# Nanobody variants against the BH0430 protein

The target is the BH0430 protein from Halalkalibacterium halodurans.

Target sequence: MTTIIFDMDGTLFQTDSVLEGALEKTFDYLRQTDRWQGETPIEQYLAILGAPMHVVWETIMPSASHEERQVADQAFWDFLLEEIRLDHGKLYPNVGKTLEELYQLGYDLYVASNGFMRYLQAIVDHYGFTSYLKDIYGADRFETASKTELVAKLVRDYRIEGGVMVGDRSSDLTAGADAKLVTIGCLYGYGTKDELDSADVLVEDISEIRSIVSQRLENHQKR

Starting nanobody, numbered sequentially along the chain: ELQLVESGGGLVQAGGSLTVSCAASGRISSINASGWSRQAPGKERELVAVITRFGVTTYADTVKGRFTISRDNAKNTLYLQMNSLKPEDTAMYYCAAYRSPLSVREYWGQGTQVTVSG

The predicted pose of the binder on its target:
Amino acid sequence: MTTIIFDMDGTLFQTDSVLEGALEKTFDYLRQTDRWQGETPIEQYLAILGAPMHVVWETIMPSASHEERQVADQAFWDFLLEEIRLDHGKLYPNVGKTLEELYQLGYDLYVASNGFMRYLQAIVDHYGFTSYLKDIYGADRFETASKTELVAKLVRDYRIEGGVMVGDRSSDLTAGADAKLVTIGCLYGYGTKDELDSADVLVEDISEIRSIVSQRLENHQKR
Amino acid sequence: ELQLVESGGGLVQAGGSLTVSCAASGRISSINASGWSRQAPGKERELVAVITRFGVTTYADTVKGRFTISRDNAKNTLYLQMNSLKPEDTAMYYCAAYRSPLSVREYWGQGTQVTVSG
Repeated sequence: MTTIIFDMDGTLFQTDSVLEGALEKTFDYLRQTDRWQGETPIEQYLAILGAPMHVVWETIMPSASHEERQVADQAFWDFLLEEIRLDHGKLYPNVGKTLEELYQLGYDLYVASNGFMRYLQAIVDHYGFTSYLKDIYGADRFETASKTELVAKLVRDYRIEGGVMVGDRSSDLTAGADAKLVTIGCLYGYGTKDELDSADVLVEDISEIRSIVSQRLENHQKR
Repeated sequence: ELQLVESGGGLVQAGGSLTVSCAASGRISSINASGWSRQAPGKERELVAVITRFGVTTYADTVKGRFTISRDNAKNTLYLQMNSLKPEDTAMYYCAAYRSPLSVREYWGQGTQVTVSG
């Protein structure tokens, strides 16, 4: 067992750390170009936190045309990537150290995420994870309909015969289990404890996975 | 994989009421947001109502005060109670679930037809 597959959002990266800043810059841009009047609708945004951005635009800009919402969306994505490059985002505690340690121990590390490749790549590049990761599987990279299909494709493409799936949401645990991986649920992420009850192991800090994976490697060698 | 199945659509007279339901194959309480959208013939799909995992609700202006979104976590079911229905409410009503704000992935039902006559 030499493979570890990570989710990104809620597992390695604190997604909400960049959302508000990107939104504020977006509405600054819209005001400067006479597309918005008044304050940034932060309270309305926070009320629907968790919806995809197209639902957010429909909710907080209800009088805007489709074209006007597309302008907001494009600006938002540009500013979101800028927030990451400006070091305004946050990793969870111990992520950088843990990835480095696992890489140095000879584990093959991957990311599998429902996020866009441009977003995932910006995070990986900014924090210097590029050399630690064998590959990144974002949802728009391939024609997959689910996290389960994405992880299954990753397992096939790299001929992975065993490993660990690490994530903070039920879709991560389902994808890992369906691919015959040991599942680790991250209690510190965005999922609820109830959502993660099917995980093989639960952790409160990502640094805990090193000993879990190490023990599984020792058991594999004894088989 | 989360699957969503709508039911409860039908024909109703103007001024009447109707409740549509959406049964989920997974724990709906663990979804970041879920909601209802509708599409009338020849028009684009529009957002009707959203409910977050924390129970906060938001409505399109055209349905405020008439429609109520709710969730039953024990039954994994999302509801849209529609009162004081108008012919303009005639549409295919779709249930949706959203797992993450920056996720590519959305989950949609097949829709249930609501037709308001008179």

Every structure and binding outcome here is a computed prediction, with no experimental measurement behind it.

Trial 1. In our computational screen, Ile31→Leu/Ser103→Met is predicted to weaken binding relative to the starting design, which remains the baseline. The binder's Ile31, in CDR1, only grazes target Arg169, and its Ser103, in CDR3, sits just as lightly against target Asn114. The variant has no reliably modelled complex, so neither change can be singled out.

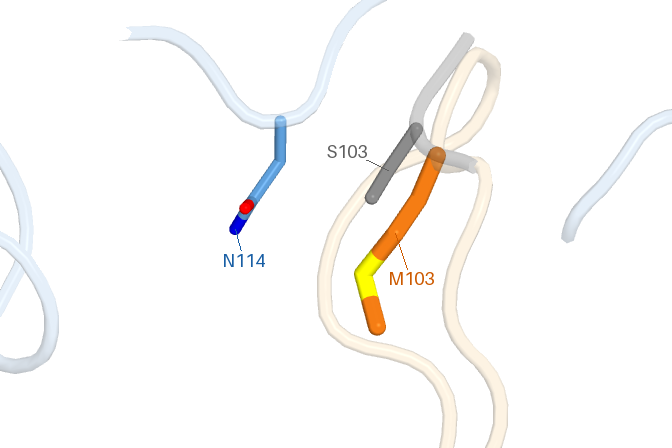
Ser103→Met beside target Asn114, with the old side chain in gray, the new one in orange and the target in blue. Throughout, dashed lines are the polar contacts of just the one model drawn; the text counts only contacts that most of the models share.

Trial 2. Per the model, binding after Arg53→Phe/Ser103→Thr moves sharply downward from the baseline. The binder's Arg53, in CDR2, hydrogen-bonds to the backbone of target Tyr190, although it lies near the like charge of target Arg169. Phenylalanine would remove both the repulsion and the bond. The bond may matter more, but the variant's placement is uncertain and threonine could also be responsible.

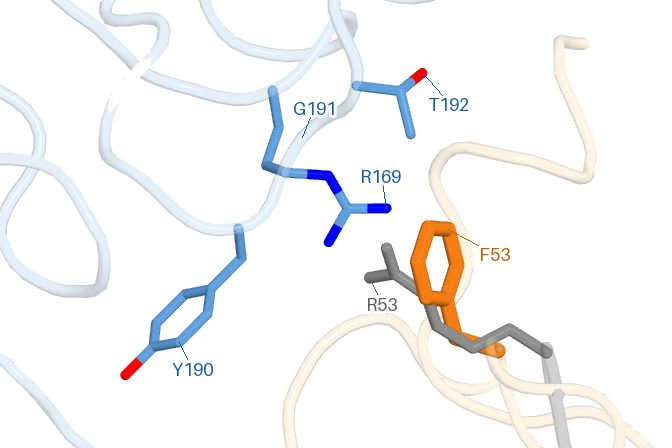
Arg53→Phe with target Arg169, Tyr190, Gly191 and Thr192.

Trial 3. The Asn32→Tyr/Tyr98→Trp variant is predicted to bind less tightly than the baseline. The binder's Asn32 rests on target Gly50 and hydrogen-bonds to target Arg169, while its Tyr98 lies against target Pro52 and Val55. Both replacements are larger, so crowding is plausible, though there is no dependable structure to confirm it.

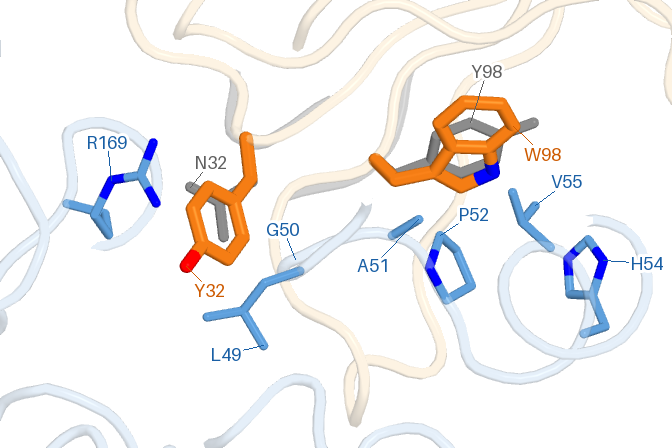
Asn32→Tyr/Tyr98→Trp near target Gly50, Pro52, Val55 and Arg169.

Trial 4. Our screen predicts that Leu102→Trp/Glu106→Ile greatly weakens binding. The binder's Leu102 nestles in a mostly hydrophobic pocket formed by target Thr15, Leu19, Trp77, Leu80 and Tyr119, and its Glu106 hydrogen-bonds to target His54. Tryptophan may overfill the pocket, and an isoleucine side chain cannot make that bond. The model finds no convincing arrangement for this variant.

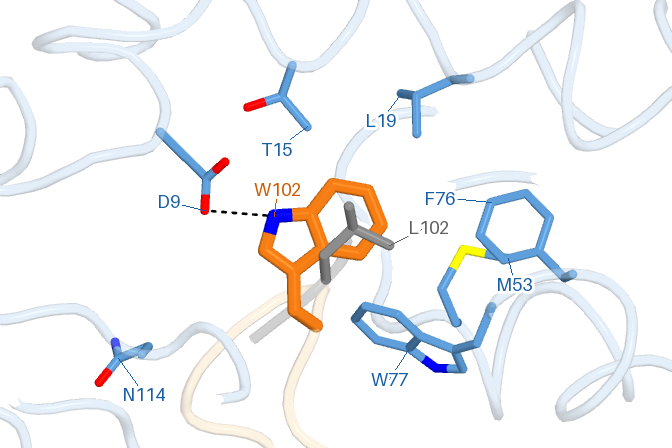
Leu102→Trp among target Thr15, Leu19, Phe76 and Trp77.

Trial 5. Per the model, binding after Asn32→Asp/Ser100→Tyr stays about level, and the baseline stands. The binder's Asp32 turns a hydrogen bond with target Arg169 into a salt bridge. Its Tyr100 reaches target Thr15 and Leu19, whereas serine only skims target Asp9, Gly50 and Pro52. Among other shifts, the backbone of binder Arg99 loses its bond to target Arg169, so gains and costs may cancel.

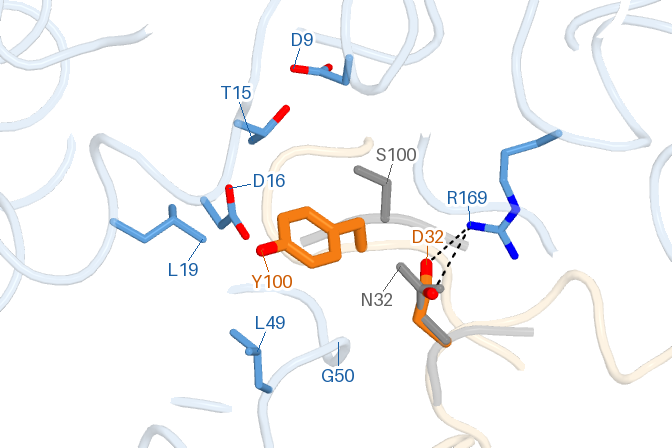
Asn32→Asp/Ser100→Tyr with target Thr15, Leu19, Gly50 and Arg169.

Trial 6. The Pro101→Met/Ser103→Gln variant is expected to bind less tightly than the baseline. The binder's Pro101 sits against target Leu19 and Gly50, and its ring restricts the backbone right beside Leu102. Methionine might loosen that part of CDR3, or glutamine might be too long for the space by target Asn114. The new contacts cannot be modelled with confidence.

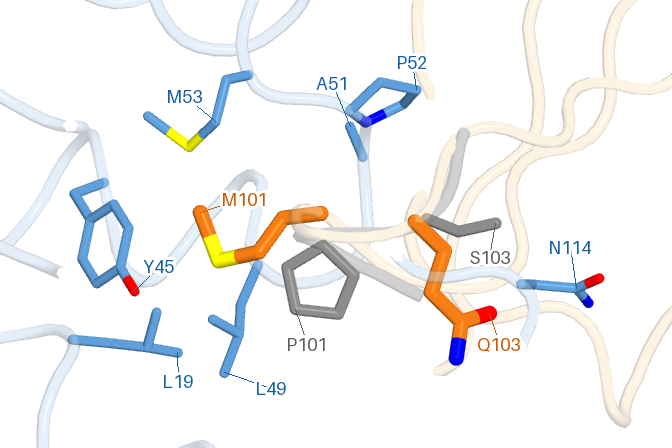
Pro101→Met/Ser103→Gln near target Leu19, Pro52, Met53 and Asn114.

Trial 7. In our screen, Val56→Lys/Leu102→Asn is predicted to weaken binding. Both changes replace hydrophobic binder residues: Val56 touches target Ala47, and Leu102 occupies the pocket by target Trp77. Burying a polar amide there is probably costly, but the binding geometry is unresolved and lysine may contribute.

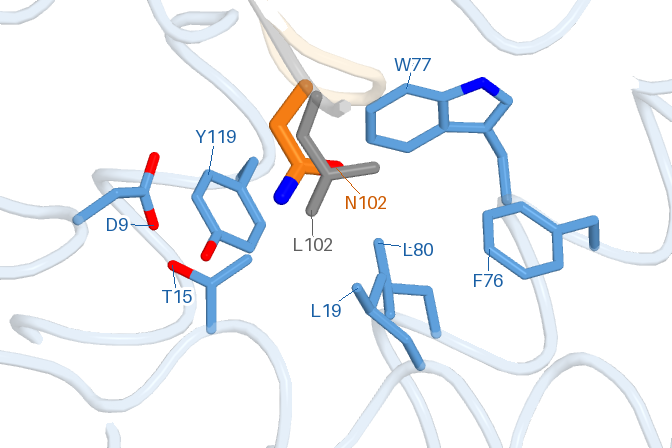
Leu102→Asn among target Thr15, Leu19, Trp77, Leu80 and Tyr119.

Trial 8. Per the model, binding after Arg27→Ser/Ser100→Gly moves sharply upward, and both changes enter the baseline. The local contacts do not explain this: the binder gives up Arg27's salt bridges to target Asp194 and Asp197, Ser27 finds no steady partner, and Gly100 merely brushes target Gly50, Ala51 and Pro52. Elsewhere, binder Val104 gains contact with target Asp140, and binder Leu47 and Tyr107 gain hydrogen bonds to target Glu58 and Ala145, respectively. Glycine may let CDR3 settle better, though its effect cannot be separated from that of Ser27.

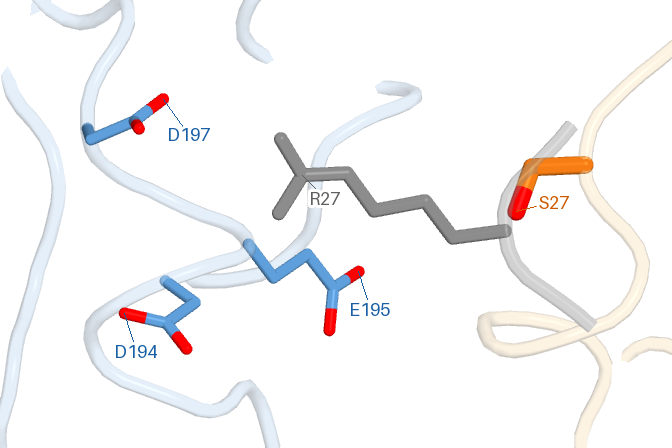
Arg27→Ser with target Asp194, Glu195 and Asp197.

Trial 9. The Pro101→Leu/Ser103→Leu variant is predicted to bind far less tightly than the new baseline. Before the change, binder Pro101 contacts target Gly50, and binder Ser103 lightly touches target Asn114, Gly115 and Phe116. No trustworthy complex emerges afterward. As in trial 6, lost rigidity and added bulk are both possible causes.

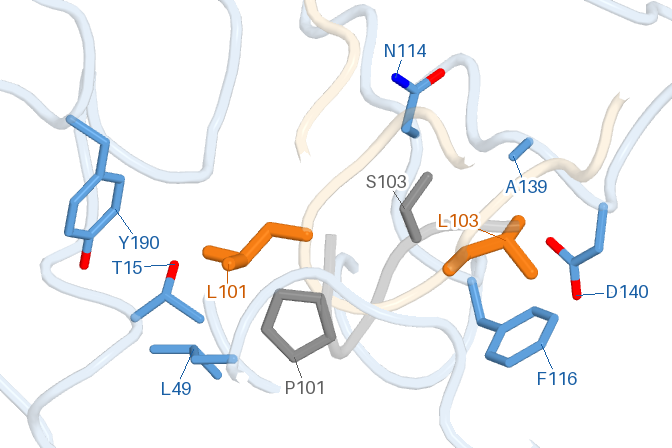
Pro101→Leu/Ser103→Leu near target Thr15, Leu49, Asn114 and Phe116.

Trial 10. Our screen predicts much weaker binding for Leu102→Thr/Ser103→Thr. At binder position 102, the shorter, more polar threonine would probably underfill the pocket around target Leu19, Trp77 and Leu80. At position 103 it adds a branch beside the target's Asn114 loop. Both readings are tentative because the model cannot place this variant securely.

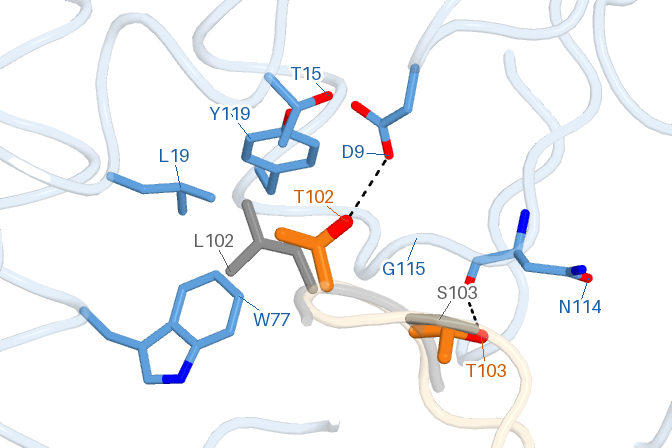
Leu102→Thr/Ser103→Thr with target Leu19, Trp77, Asn114 and Tyr119.

Trial 11. Per the model, binding after Ala33→Thr/Gly100→Asn falls far below the baseline. The binder's Thr33 keeps alanine's contact with target Ala51 and adds a hydrogen bond to its backbone, while Asn100 hardly reaches target Gly50. However, binder Leu47 loses its bond to target Glu58, and binder Thr58 and Val104 lose contact with target Ile48 and Asp140, respectively. One local gain may come at the price of a poorer overall fit.

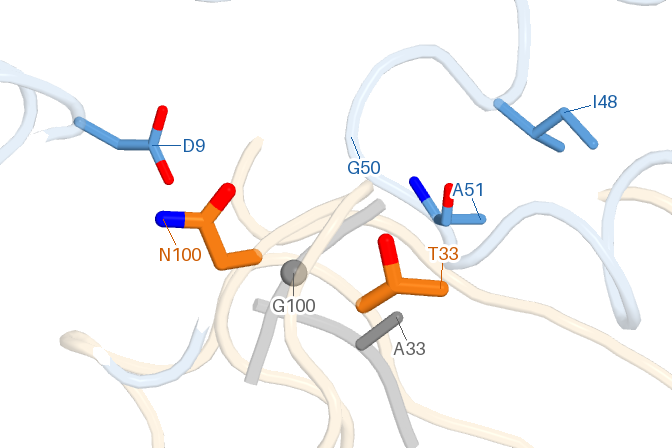
Ala33→Thr/Gly100→Asn beside target Asp9, Ile48, Gly50 and Ala51.

Trial 12. The Asn32→Asp variant is predicted to bind more tightly than the baseline, and replaces it. The binder's Asp32 stays against target Gly50 and forms a salt bridge with target Arg169, adding a complementary charge with almost no change in shape. Backbone hydrogen bonds also appear from binder Gly100 and Pro101 to target Gly50 and Met53, respectively. This change stands alone and earns the credit, which suggests that Tyr100 offsets its benefit in trial 5.

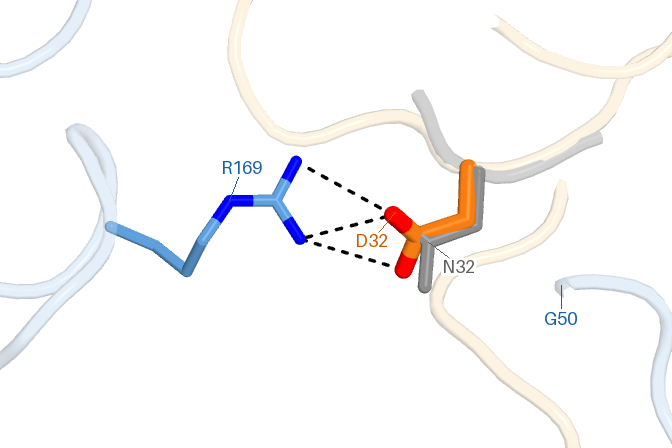
Asn32→Asp with target Gly50 and Arg169.

Trial 13. In our screen, Val50→Trp is predicted to weaken binding greatly. The binder's Val50, in CDR2, only just meets target Val55, and tryptophan makes fuller contact with it. Yet hydrogen bonds disappear between binder Ser30 and target Ser170, and between binder Pro101 and target Met53. The large ring may nudge the partners out of alignment.

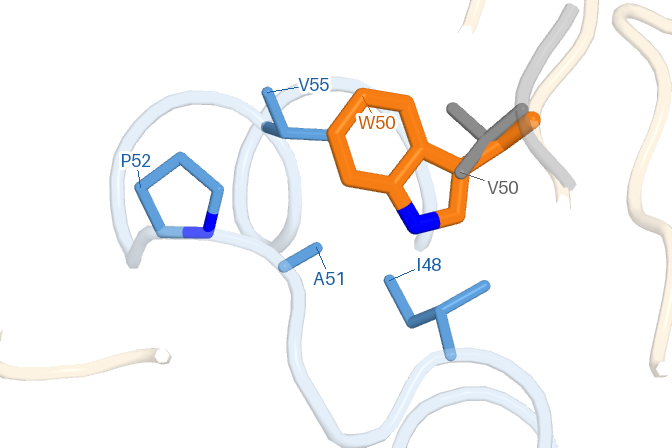
Val50→Trp near target Ile48, Ala51, Pro52 and Val55.

Trial 14. Per the model, binding after Val56→Asn/Arg99→Glu moves upward, and both changes are carried forward. The binder's Arg99 makes only glancing contact with target Gly50, Asn114 and Ser171, whereas Glu99 hydrogen-bonds to Asn114. Reversing the charge may also suit the neighborhood of target Arg169. Binder Asn56 touches target Ala47 more lightly than valine does, and its share is unknown. Binder Pro101 regains contact with target Leu19, while the backbone bonds from trial 12 are lost, along with a salt bridge from binder Arg53 to target Glu195.

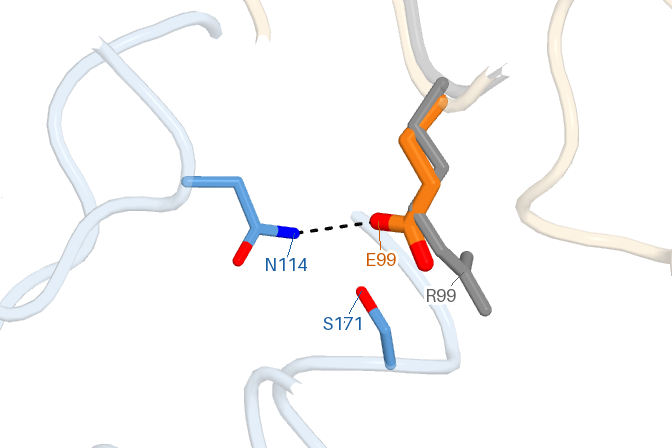
Arg99→Glu with target Asn114 and Ser171.

Trial 15. The Ser30→Gly/Gly100→Ala variant is expected to bind about as tightly as the baseline, which is kept. The binder's Gly30 makes a backbone hydrogen bond to target Arg169, which serine only grazes, and its Ala100 remains in light contact with target Gly50 and Pro52. Binder Glu99 still touches target Asn114 but loses the hydrogen bond, and binder Pro101 slips off target Leu19. These small shifts appear to balance.

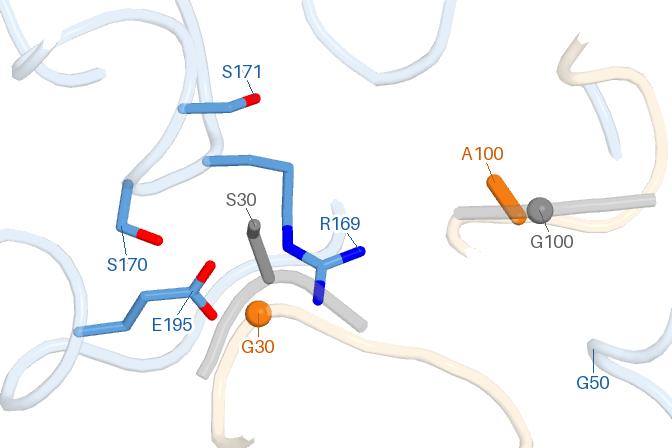
Ser30→Gly/Gly100→Ala near target Gly50, Arg169, Ser170 and Glu195.

The best design of the series comes from trial 14. It carries Arg27→Ser/Asn32→Asp/Val56→Asn/Arg99→Glu/Ser100→Gly and is predicted to bind far better than the start, with a confidently modelled interface.

Final sequence: ELQLVESGGGLVQAGGSLTVSCAASGSISSIDASGWSRQAPGKERELVAVITRFGNTTYADTVKGRFTISRDNAKNTLYLQMNSLKPEDTAMYYCAAYEGPLSVREYWGQGTQVTVSG

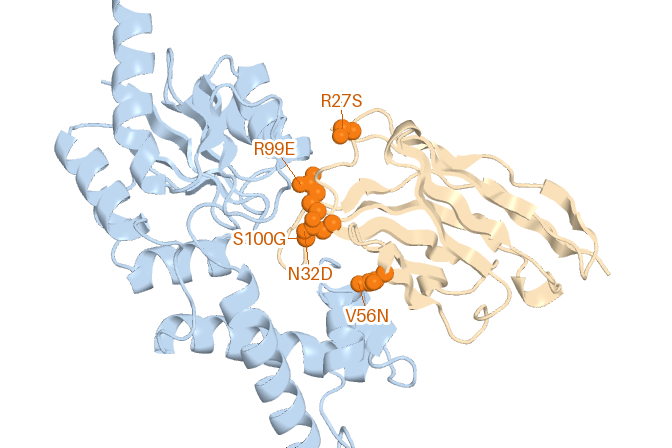
The final complex, with the target in pale blue, the binder in pale orange and the side chains that differ from the start as orange spheres.

The predictions favor a binder anchored by CDR3. Leu102 supplies a medium-sized hydrophobic side chain for the pocket around target Trp77, with rigid Pro101 and small Ser103 on either side. Every variant that alters these three ranks lower, although each carries two changes. Binder Glu99, Val104 and Arg105 all hydrogen-bond to target Asn114, Glu106 bonds to target His54, and aromatic Tyr98 covers target Pro52 and Val55. Glycine or alanine appears to suit binder position 100.

Outside CDR3, the clearest preference is for aspartate at binder position 32, facing target Arg169. The best design also keeps a small Ala33 against target Ala51, and Arg53 as a hydrogen-bond donor to the backbone of target Tyr190. The predictions argue against tryptophan at binder position 50 and, less directly, against polar or oversized residues at 102 and added bulk at 103. They favor matching charges and compact side chains that leave the rest of the interface in place.